# Single edits to a minibinder against an SCP2 domain-containing protein

The binder covered a patch of the target, an SCP2 domain-containing protein, where two helical segments, a short strand and their adjoining loops present a mix of hydrophobic, polar and charged side chains. The 78-residue starting design met this surface mostly through its first helix, with additional contacts from helix 3 and the loop after it.

Target sequence: MNMKRGLINPNMKEVNKMGVAKENLEKIIEKVNQNQKARNVFVTNLAGKDVNWDMIFQFKLDQEDPFYLEISDRRGKIHDGQAKDPDIILTGDNEAIVRICNGEGDFTHAISREQITVEKGKVMEVVRLTRAITAALR

Starting design: FPGETPQERHRRLEKVAAEVLELEEDEKLTVESVAELFRKRKITASDIKLIIDGLGDFDPELLRIVREVYEIEKALEQ

Modelled complex:
């Protein structure tokens, strides 16, 4: 099978058609983890003290099995399934996530246009994730 | 909104928060533009309070403008 989309990492395991947003998010999160500017998004300096931004983003997307992004110790990791106690729950179009991962969109517009819905948590936390992705795409 | 569940309200207010952020990204963020958006979306003072709580201290200029609209709308509802 010839995968001609430029978004497929040859080293990634091929996932059934139901894993496209997960695969794209995992790829960009790996780049975030290796980019100091992007990783700085996961830290807040409060009065000279660094505080980690630890978050669990549950994704429940159309045409895809659920997965979640865990941000911990200034690094992101993708897991299959349902998180026990996610901070943020996002539903909506898996294509919106793919566009964001490719630099062709952002969460602000995806949410304002109802392509993605914040079922739990705050939009500011979701927009902060966009900043990390954007930094890694440069 | 009549018959609105707390979860429906949350989804609605987070969408409106994204619309406020969109105004900022488009360089259209003013007291007047936010007030117009909130009136168009029928956002009450108590709704604005929840939006402010969710914005945190991340963007001081955004917070300042939304708080100013909050005080105006609160005064008008009394």
């Amino acid at each position: 099978m010839n995968m001609k989309r430029g978004l497929i990492n040859p080293n990634m395991k091929e996932v059934n058609k139901m894993g496209v947003a997960k695969e794209n998010l995992e790829k960009i999160i790996e780049k975030v983890n290796q980019n100091q500017k992007a990783r700085n998004v996961f830290v807040t300096n409060l009065a000279g003290k660094d505080v980690n931004w630890d978050m669990i983003f549950q994704f429940k997307l159309d045409q895809e099995d659920p997965f979640y992004l865990e941000i911990s110790d200034r690094r992101g990791k993708i897991h299959d399934g349902q998180a026990k106690d996610p901070d943020i729950i996002l539903t909506g179009d898996n294509e919106a996530i793919v566009r964001i991962c490719n630099g062709e969109g952002d969460f602000t517009h995806a949410i304002s246009r109802e392509q993605i819905t914040v079922e739990k948590g705050k939009v500011m936390e979701v927009v902060r994730l966009t900043r990390a992705i954007t930094a890694a795409l440069r | 909104f009549p018959g609105e569940t707390p979860q429906e309200r949350h989804r609605r207010l987070e969408k409106v928060a994204a619309e406020v952020l969109e105004l900022e990204e488009d360089e259209k963020l003013t007291v007047e533009s936010v007030a117009e958006l909130f009136r168009k979306r029928k956002i009450t003072a108590s709704d604005i309070k929840l939006i402010i709580d969710g914005l945190g201290d991340f963007d001081p200029e955004l917070l300042r403008i939304v708080r100013e609209v909050y005080e105006i709308e609160k005064a008008l509802e009394q």

On the target, one helical segment supplied T108, H109, I111, S112 and R113, flanked by the acidic loop residues D106 and E114. The strand from T117 to K120 then led through G121 and K122 to the hydrophobic helical residues V123, M124 and V127.

All structures and binding effects described here were predicted by a model, and none was measured. Each design made one edit to the running best, which at first was the starting design.

## 1. A17L

Binder A17, in helix 1, only grazed target V123 before it was changed to leucine. Computed binding went down sharply. The model could not place this design reliably, so its contacts were unknown; leucine may have needed more room than the position offered.

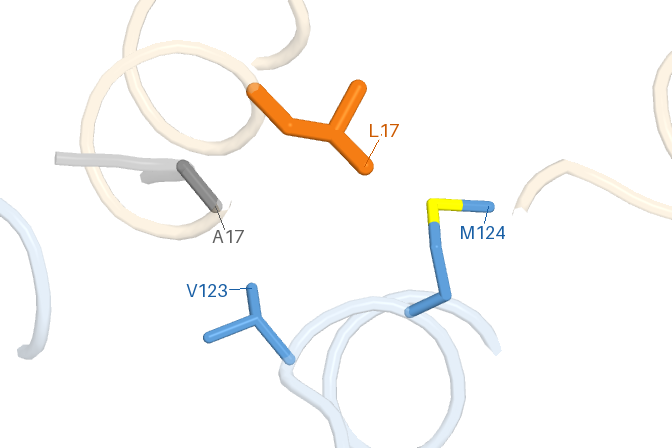
A17L near target V123 and M124, with the old side chain gray, the new one orange and target residues blue. In every panel, a dashed line is a polar contact in that particular model; the text counts only contacts that most of the models share.

## 2. E14S

This edit shortened a helix 1 glutamate that lay against target V118 and K122 and hydrogen-bonded to the V123 backbone. The design was superior by the score and became the running best.

S14 kept only the V118 contact. Elsewhere, binder A17 settled against target V123 and binder G54 formed a backbone-to-backbone hydrogen bond with target M124, while binder F58 lost contact with target R131. Removing a long, charged side chain probably let the binder sit closer to the hydrophobic segment.

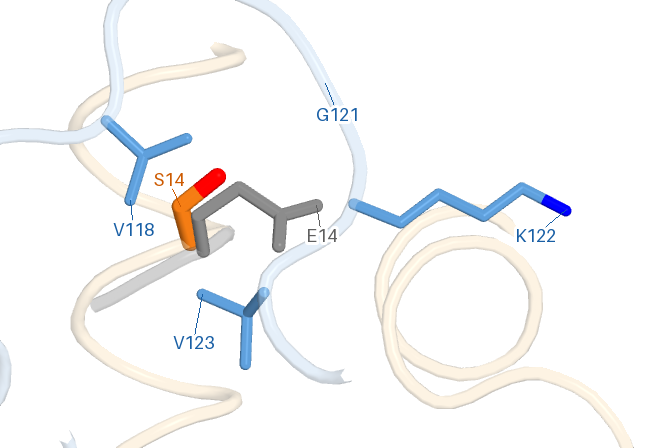
E14S with target V118, G121, K122 and V123.

## 3. A18W

Tryptophan replaced the helix 1 alanine that rested on target I111 and S112. By the model, the design was far less likely to bind than the running best. No dependable bound arrangement emerged. The methyl group apparently occupied a tight spot that could not take an indole ring.

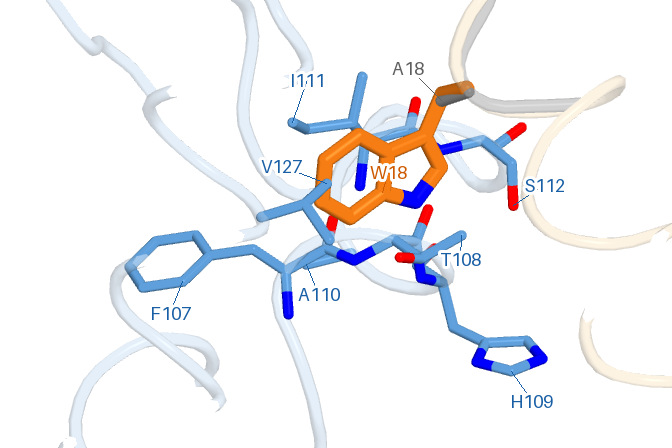
A18W laid onto the earlier design's pose, with target T108, H109, I111, S112 and V127 among the residues drawn.

## 4. E22S

Binder E22, in helix 1, leaned on target H109 and hydrogen-bonded to both H109 and S112. With serine in its place, computed binding was essentially unchanged, and the edit was not kept. S22 still touched H109 but made neither hydrogen bond, and binder E25 picked up contact with H109. Those bonds may have offered little net gain, as is common when water competes for the same groups.

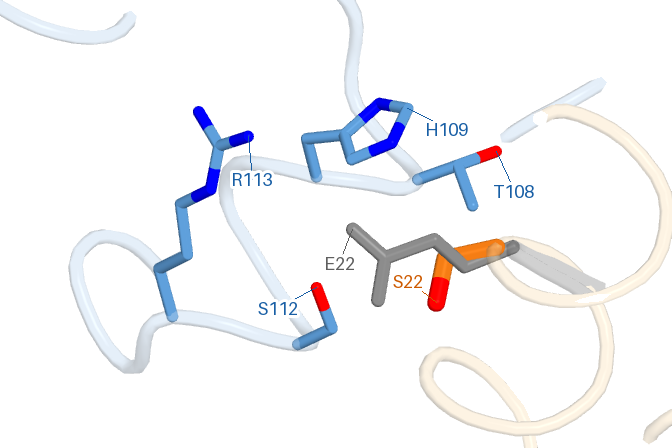
E22S beside target T108, H109, S112 and R113.

## 5. E25K

This edit reversed the charge of binder E25, a helix 1 residue that touched and hydrogen-bonded to target T108 while lying near the similarly charged D106. The design was about level by the score, so E25 stayed. K25 formed a salt bridge with D106 but gave up T108, which suggested an even trade between polar partners.

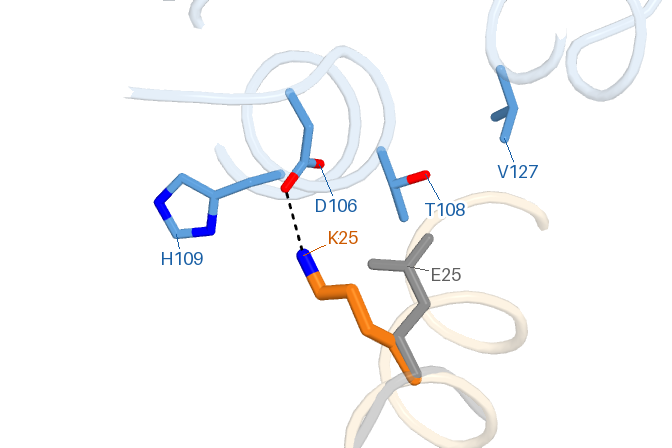
E25K with target D106, T108, H109 and V127.

## 6. A17W

In the running best, binder A17 sat against target V123; here it became tryptophan. The result was greatly inferior by the score, and its placement on the target was uncertain. Together with A17L, this pointed to a space too narrow for a large side chain, even a hydrophobic one.

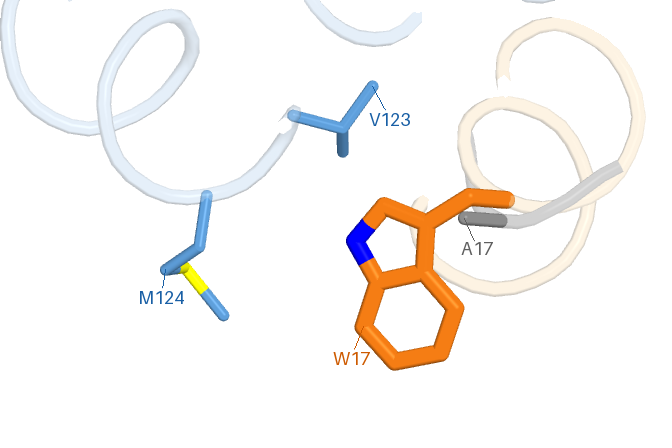
A17W laid onto the earlier design's pose, near target V123 and M124.

## 7. F58A

Binder loop residue F58, which lay against target M124, was trimmed to alanine. Computed binding went up, making this design, with both E14S and F58A, the running best. A58 only brushed M124. The contacts did not explain the gain, although the aromatic ring may have been awkward to accommodate in this loop.

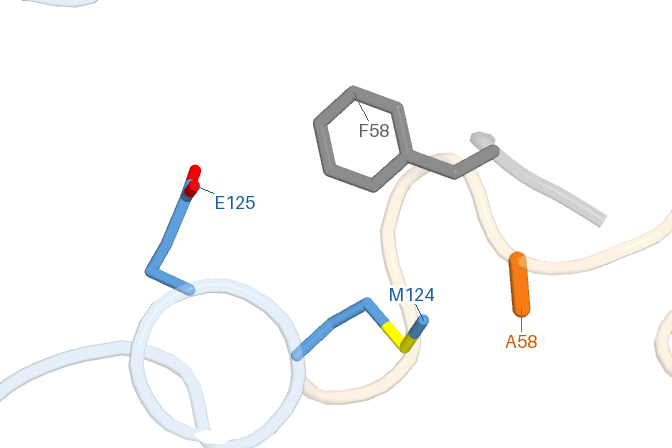
F58A beside target M124 and E125.

## 8. E25V

Valine replaced binder E25, the hydrogen-bond partner of target T108 and neighbour of target D106. The model rated this design much less likely to bind. V25 made no lasting contact with the target. Unlike lysine, it offered nothing in exchange for T108, and its β-branched shape may also have weakened the helix.

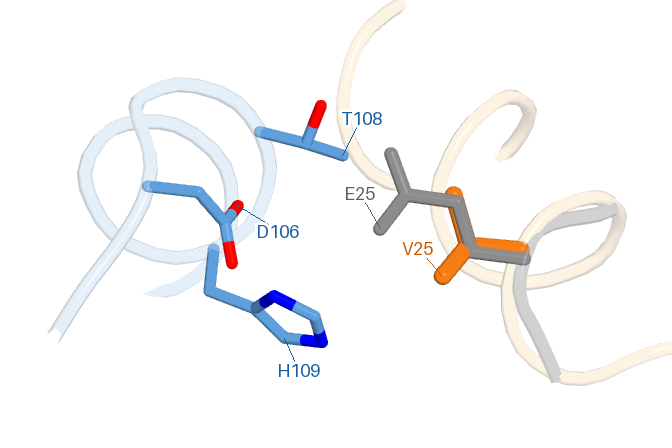
E25V with target D106, T108 and H109.

## 9. H10N

Binder H10, in helix 1, hydrogen-bonded to the backbone of target G121. When it became asparagine, computed binding went down steeply. The predicted complex was too uncertain for its contacts to be read. Asparagine can form hydrogen bonds, but it may have been too short to make this one.

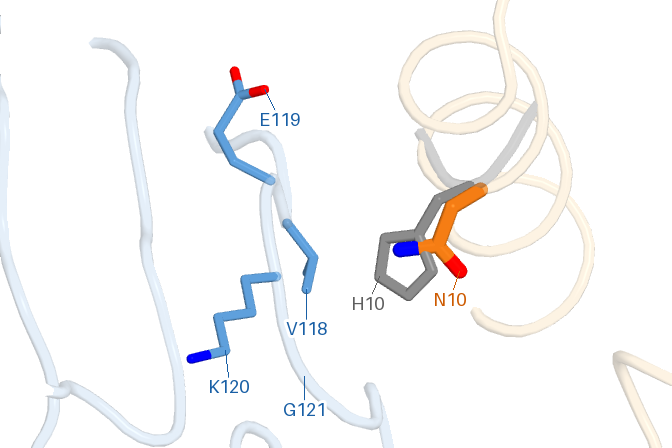
H10N laid onto the earlier design's pose, with target V118, E119, K120 and G121.

## 10. H10E

The same histidine, bonded to target G121, was next changed to glutamate. By the score, this design was far inferior to the running best.

E10 found no stable partner. Binder S14 lost target V118, and binder G54 lost its backbone bond to target M124, although binder E22 gained a salt bridge with target R113. A carboxylate cannot donate a hydrogen bond as histidine can, so the two edits at this position suggested that both reach and a donor mattered.

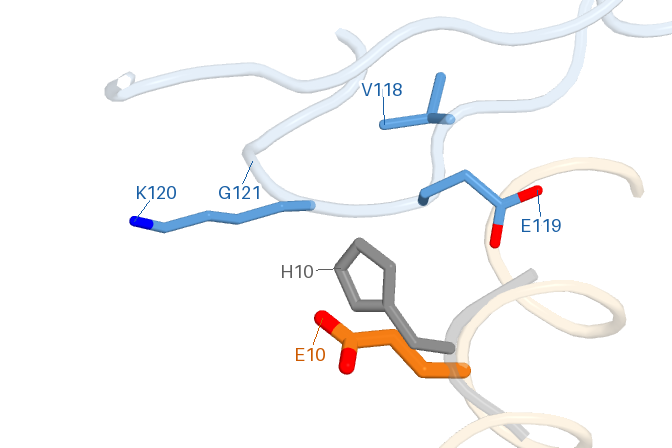
H10E near target V118, E119, K120 and G121.

## 11. L21F

Phenylalanine took the place of binder L21, which reached from helix 1 to target M124. The design was less likely to bind, by the model. F21 touched target V123 and V127 as well as M124, so wider contact did not bring a better result. The rigid ring perhaps fitted this surface less comfortably than leucine.

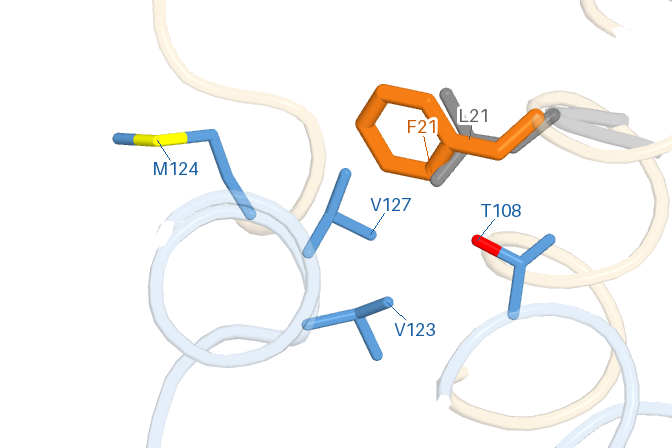
L21F with target T108, V123, M124 and V127.

## 12. E19D

Binder E19, in helix 1, rested against target S112, and the edit shortened it by one methylene group. Computed binding went down by a wide margin. D19 hydrogen-bonded to S112, but the salt bridge between binder K15 and target E114 disappeared. That loss and aspartate's lower helix propensity were both plausible causes.

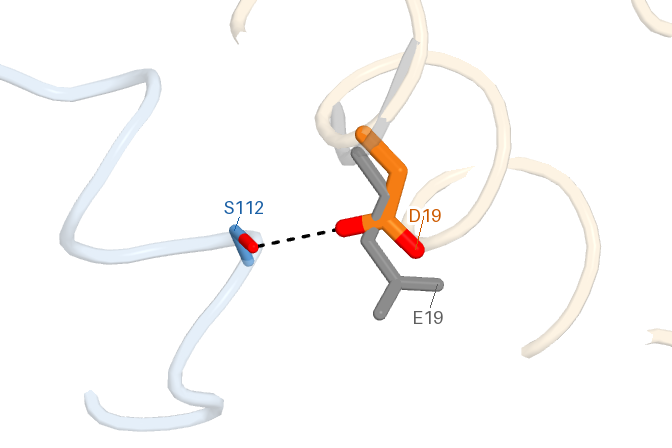
E19D beside target S112.

## 13. G54A

This edit added a methyl group to binder G54, in helix 3, whose backbone hydrogen-bonded to that of target M124. The design proved far inferior by the score. A54 made backbone bonds with both V123 and M124, yet binder S14 left target V118 and binder E22 lost its hydrogen bond to target H109. Making room for the methyl may have shifted helix 1 on the target.

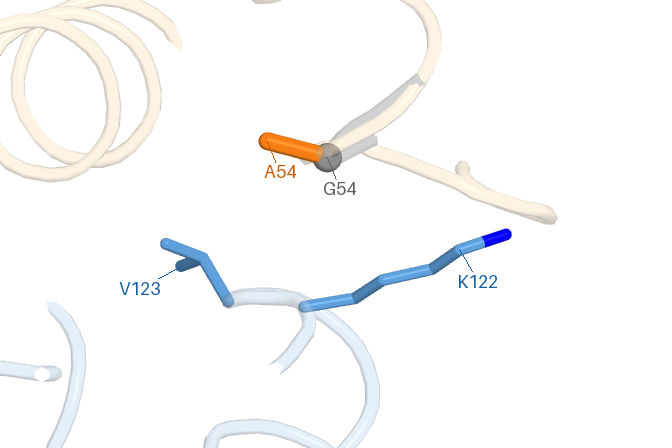
G54A near target K122 and V123.

## 14. Q7H

Histidine replaced binder Q7, which hydrogen-bonded from early in helix 1 to both the side chain and the backbone of target E119. Binding became much less likely, by the model.

H7 touched E119 and still bonded to its side chain, but the backbone bond was gone, as was the contact of binder S14 with target V118. Binder E22 gained a salt bridge with target R113. Glutamine's flexible amide probably held this end of the helix against the strand better than a ring could.

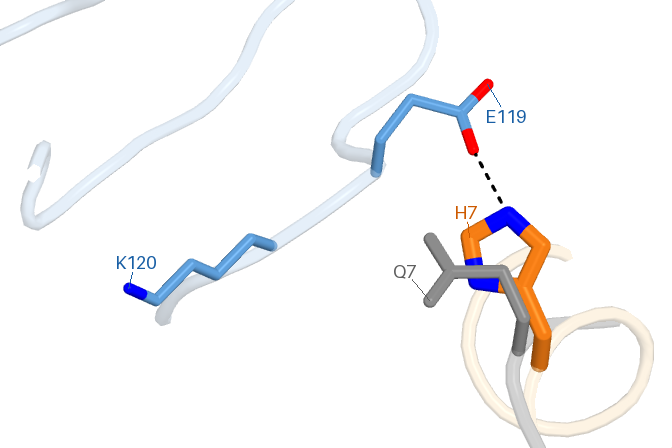
Q7H with target E119 and K120.

## 15. A58V

Binder A58, scarcely in contact with target M124, was enlarged to valine. Computed binding held about steady, and alanine was retained. V58 pressed against M124, and the backbone bond to that target residue passed from binder G54 to L55. The loop seemed to tolerate a modest side chain better than phenylalanine, without benefiting from the added contact.

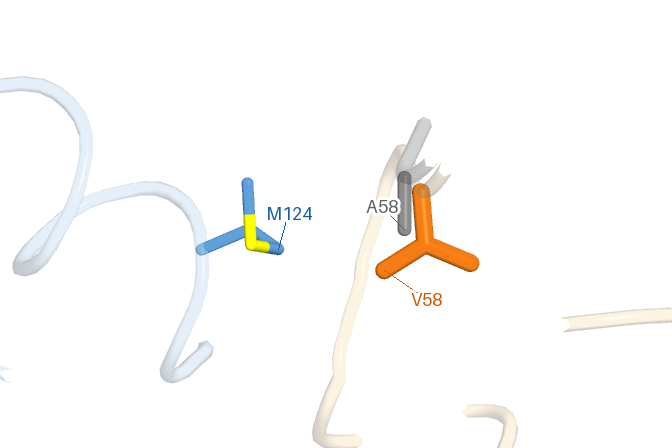
A58V beside target M124.

## 16. G56D

Aspartate replaced binder G56, a loop residue with no persistent target contact. The design was comparable to the running best by the score and was not carried forward. D56 lay against target K122 and formed a salt bridge with it. Binder E22 also paired with target R113, and binder L55 met target M124. The cost of desolvating charges or losing glycine's flexibility may have cancelled these additions.

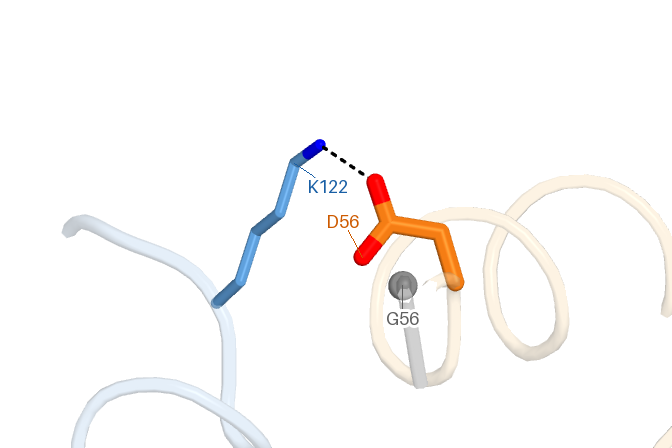
G56D beside target K122.

## The overall best design

Design 7, carrying E14S and F58A, was the best of the series. It was far superior to the starting design by the score, and its interface was predicted with confidence.

Final sequence: FPGETPQERHRRLSKVAAEVLELEEDEKLTVESVAELFRKRKITASDIKLIIDGLGDADPELLRIVREVYEIEKALEQ

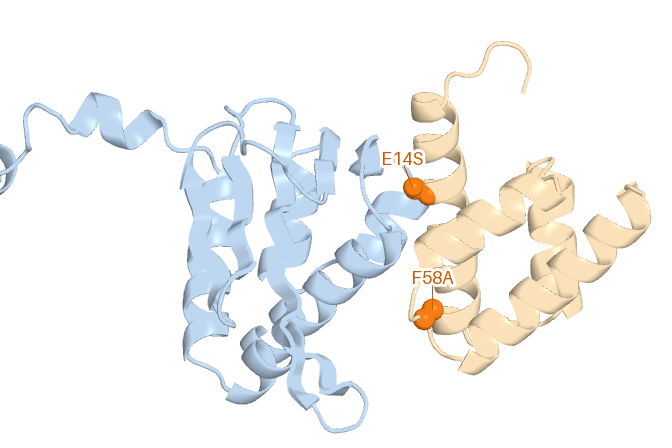
The whole final complex, with the target pale blue, the binder pale orange and the side chains changed by E14S and F58A as orange spheres.

## What this target wants from a binder

The predictions favored a close-lying helix 1 held by well-matched polar side chains. Binder Q7 bonded to target E119, and binder H10 to the backbone of target G121; every replacement tried at these positions sharply lowered computed binding. Binder R11 and K15 formed salt bridges with target E119 and E114, respectively, though neither was edited. Further along the binder, glutamate was preferred to aspartate at 19, position 22 accepted serine, and position 25 took a long residue of either charge but not valine.

Where the chains came closest, the model favored small binder residues: S14 at target V118, A17 at V123, A18 at I111 and S112, and G54 at the M124 backbone. Around target M124, it preferred leucine at binder position 21 and alanine or valine at 58, with phenylalanine inferior at both. The main things to avoid, by these predictions, were added bulk on this snug face and edits that disturbed the polar anchors, even when they created new contacts.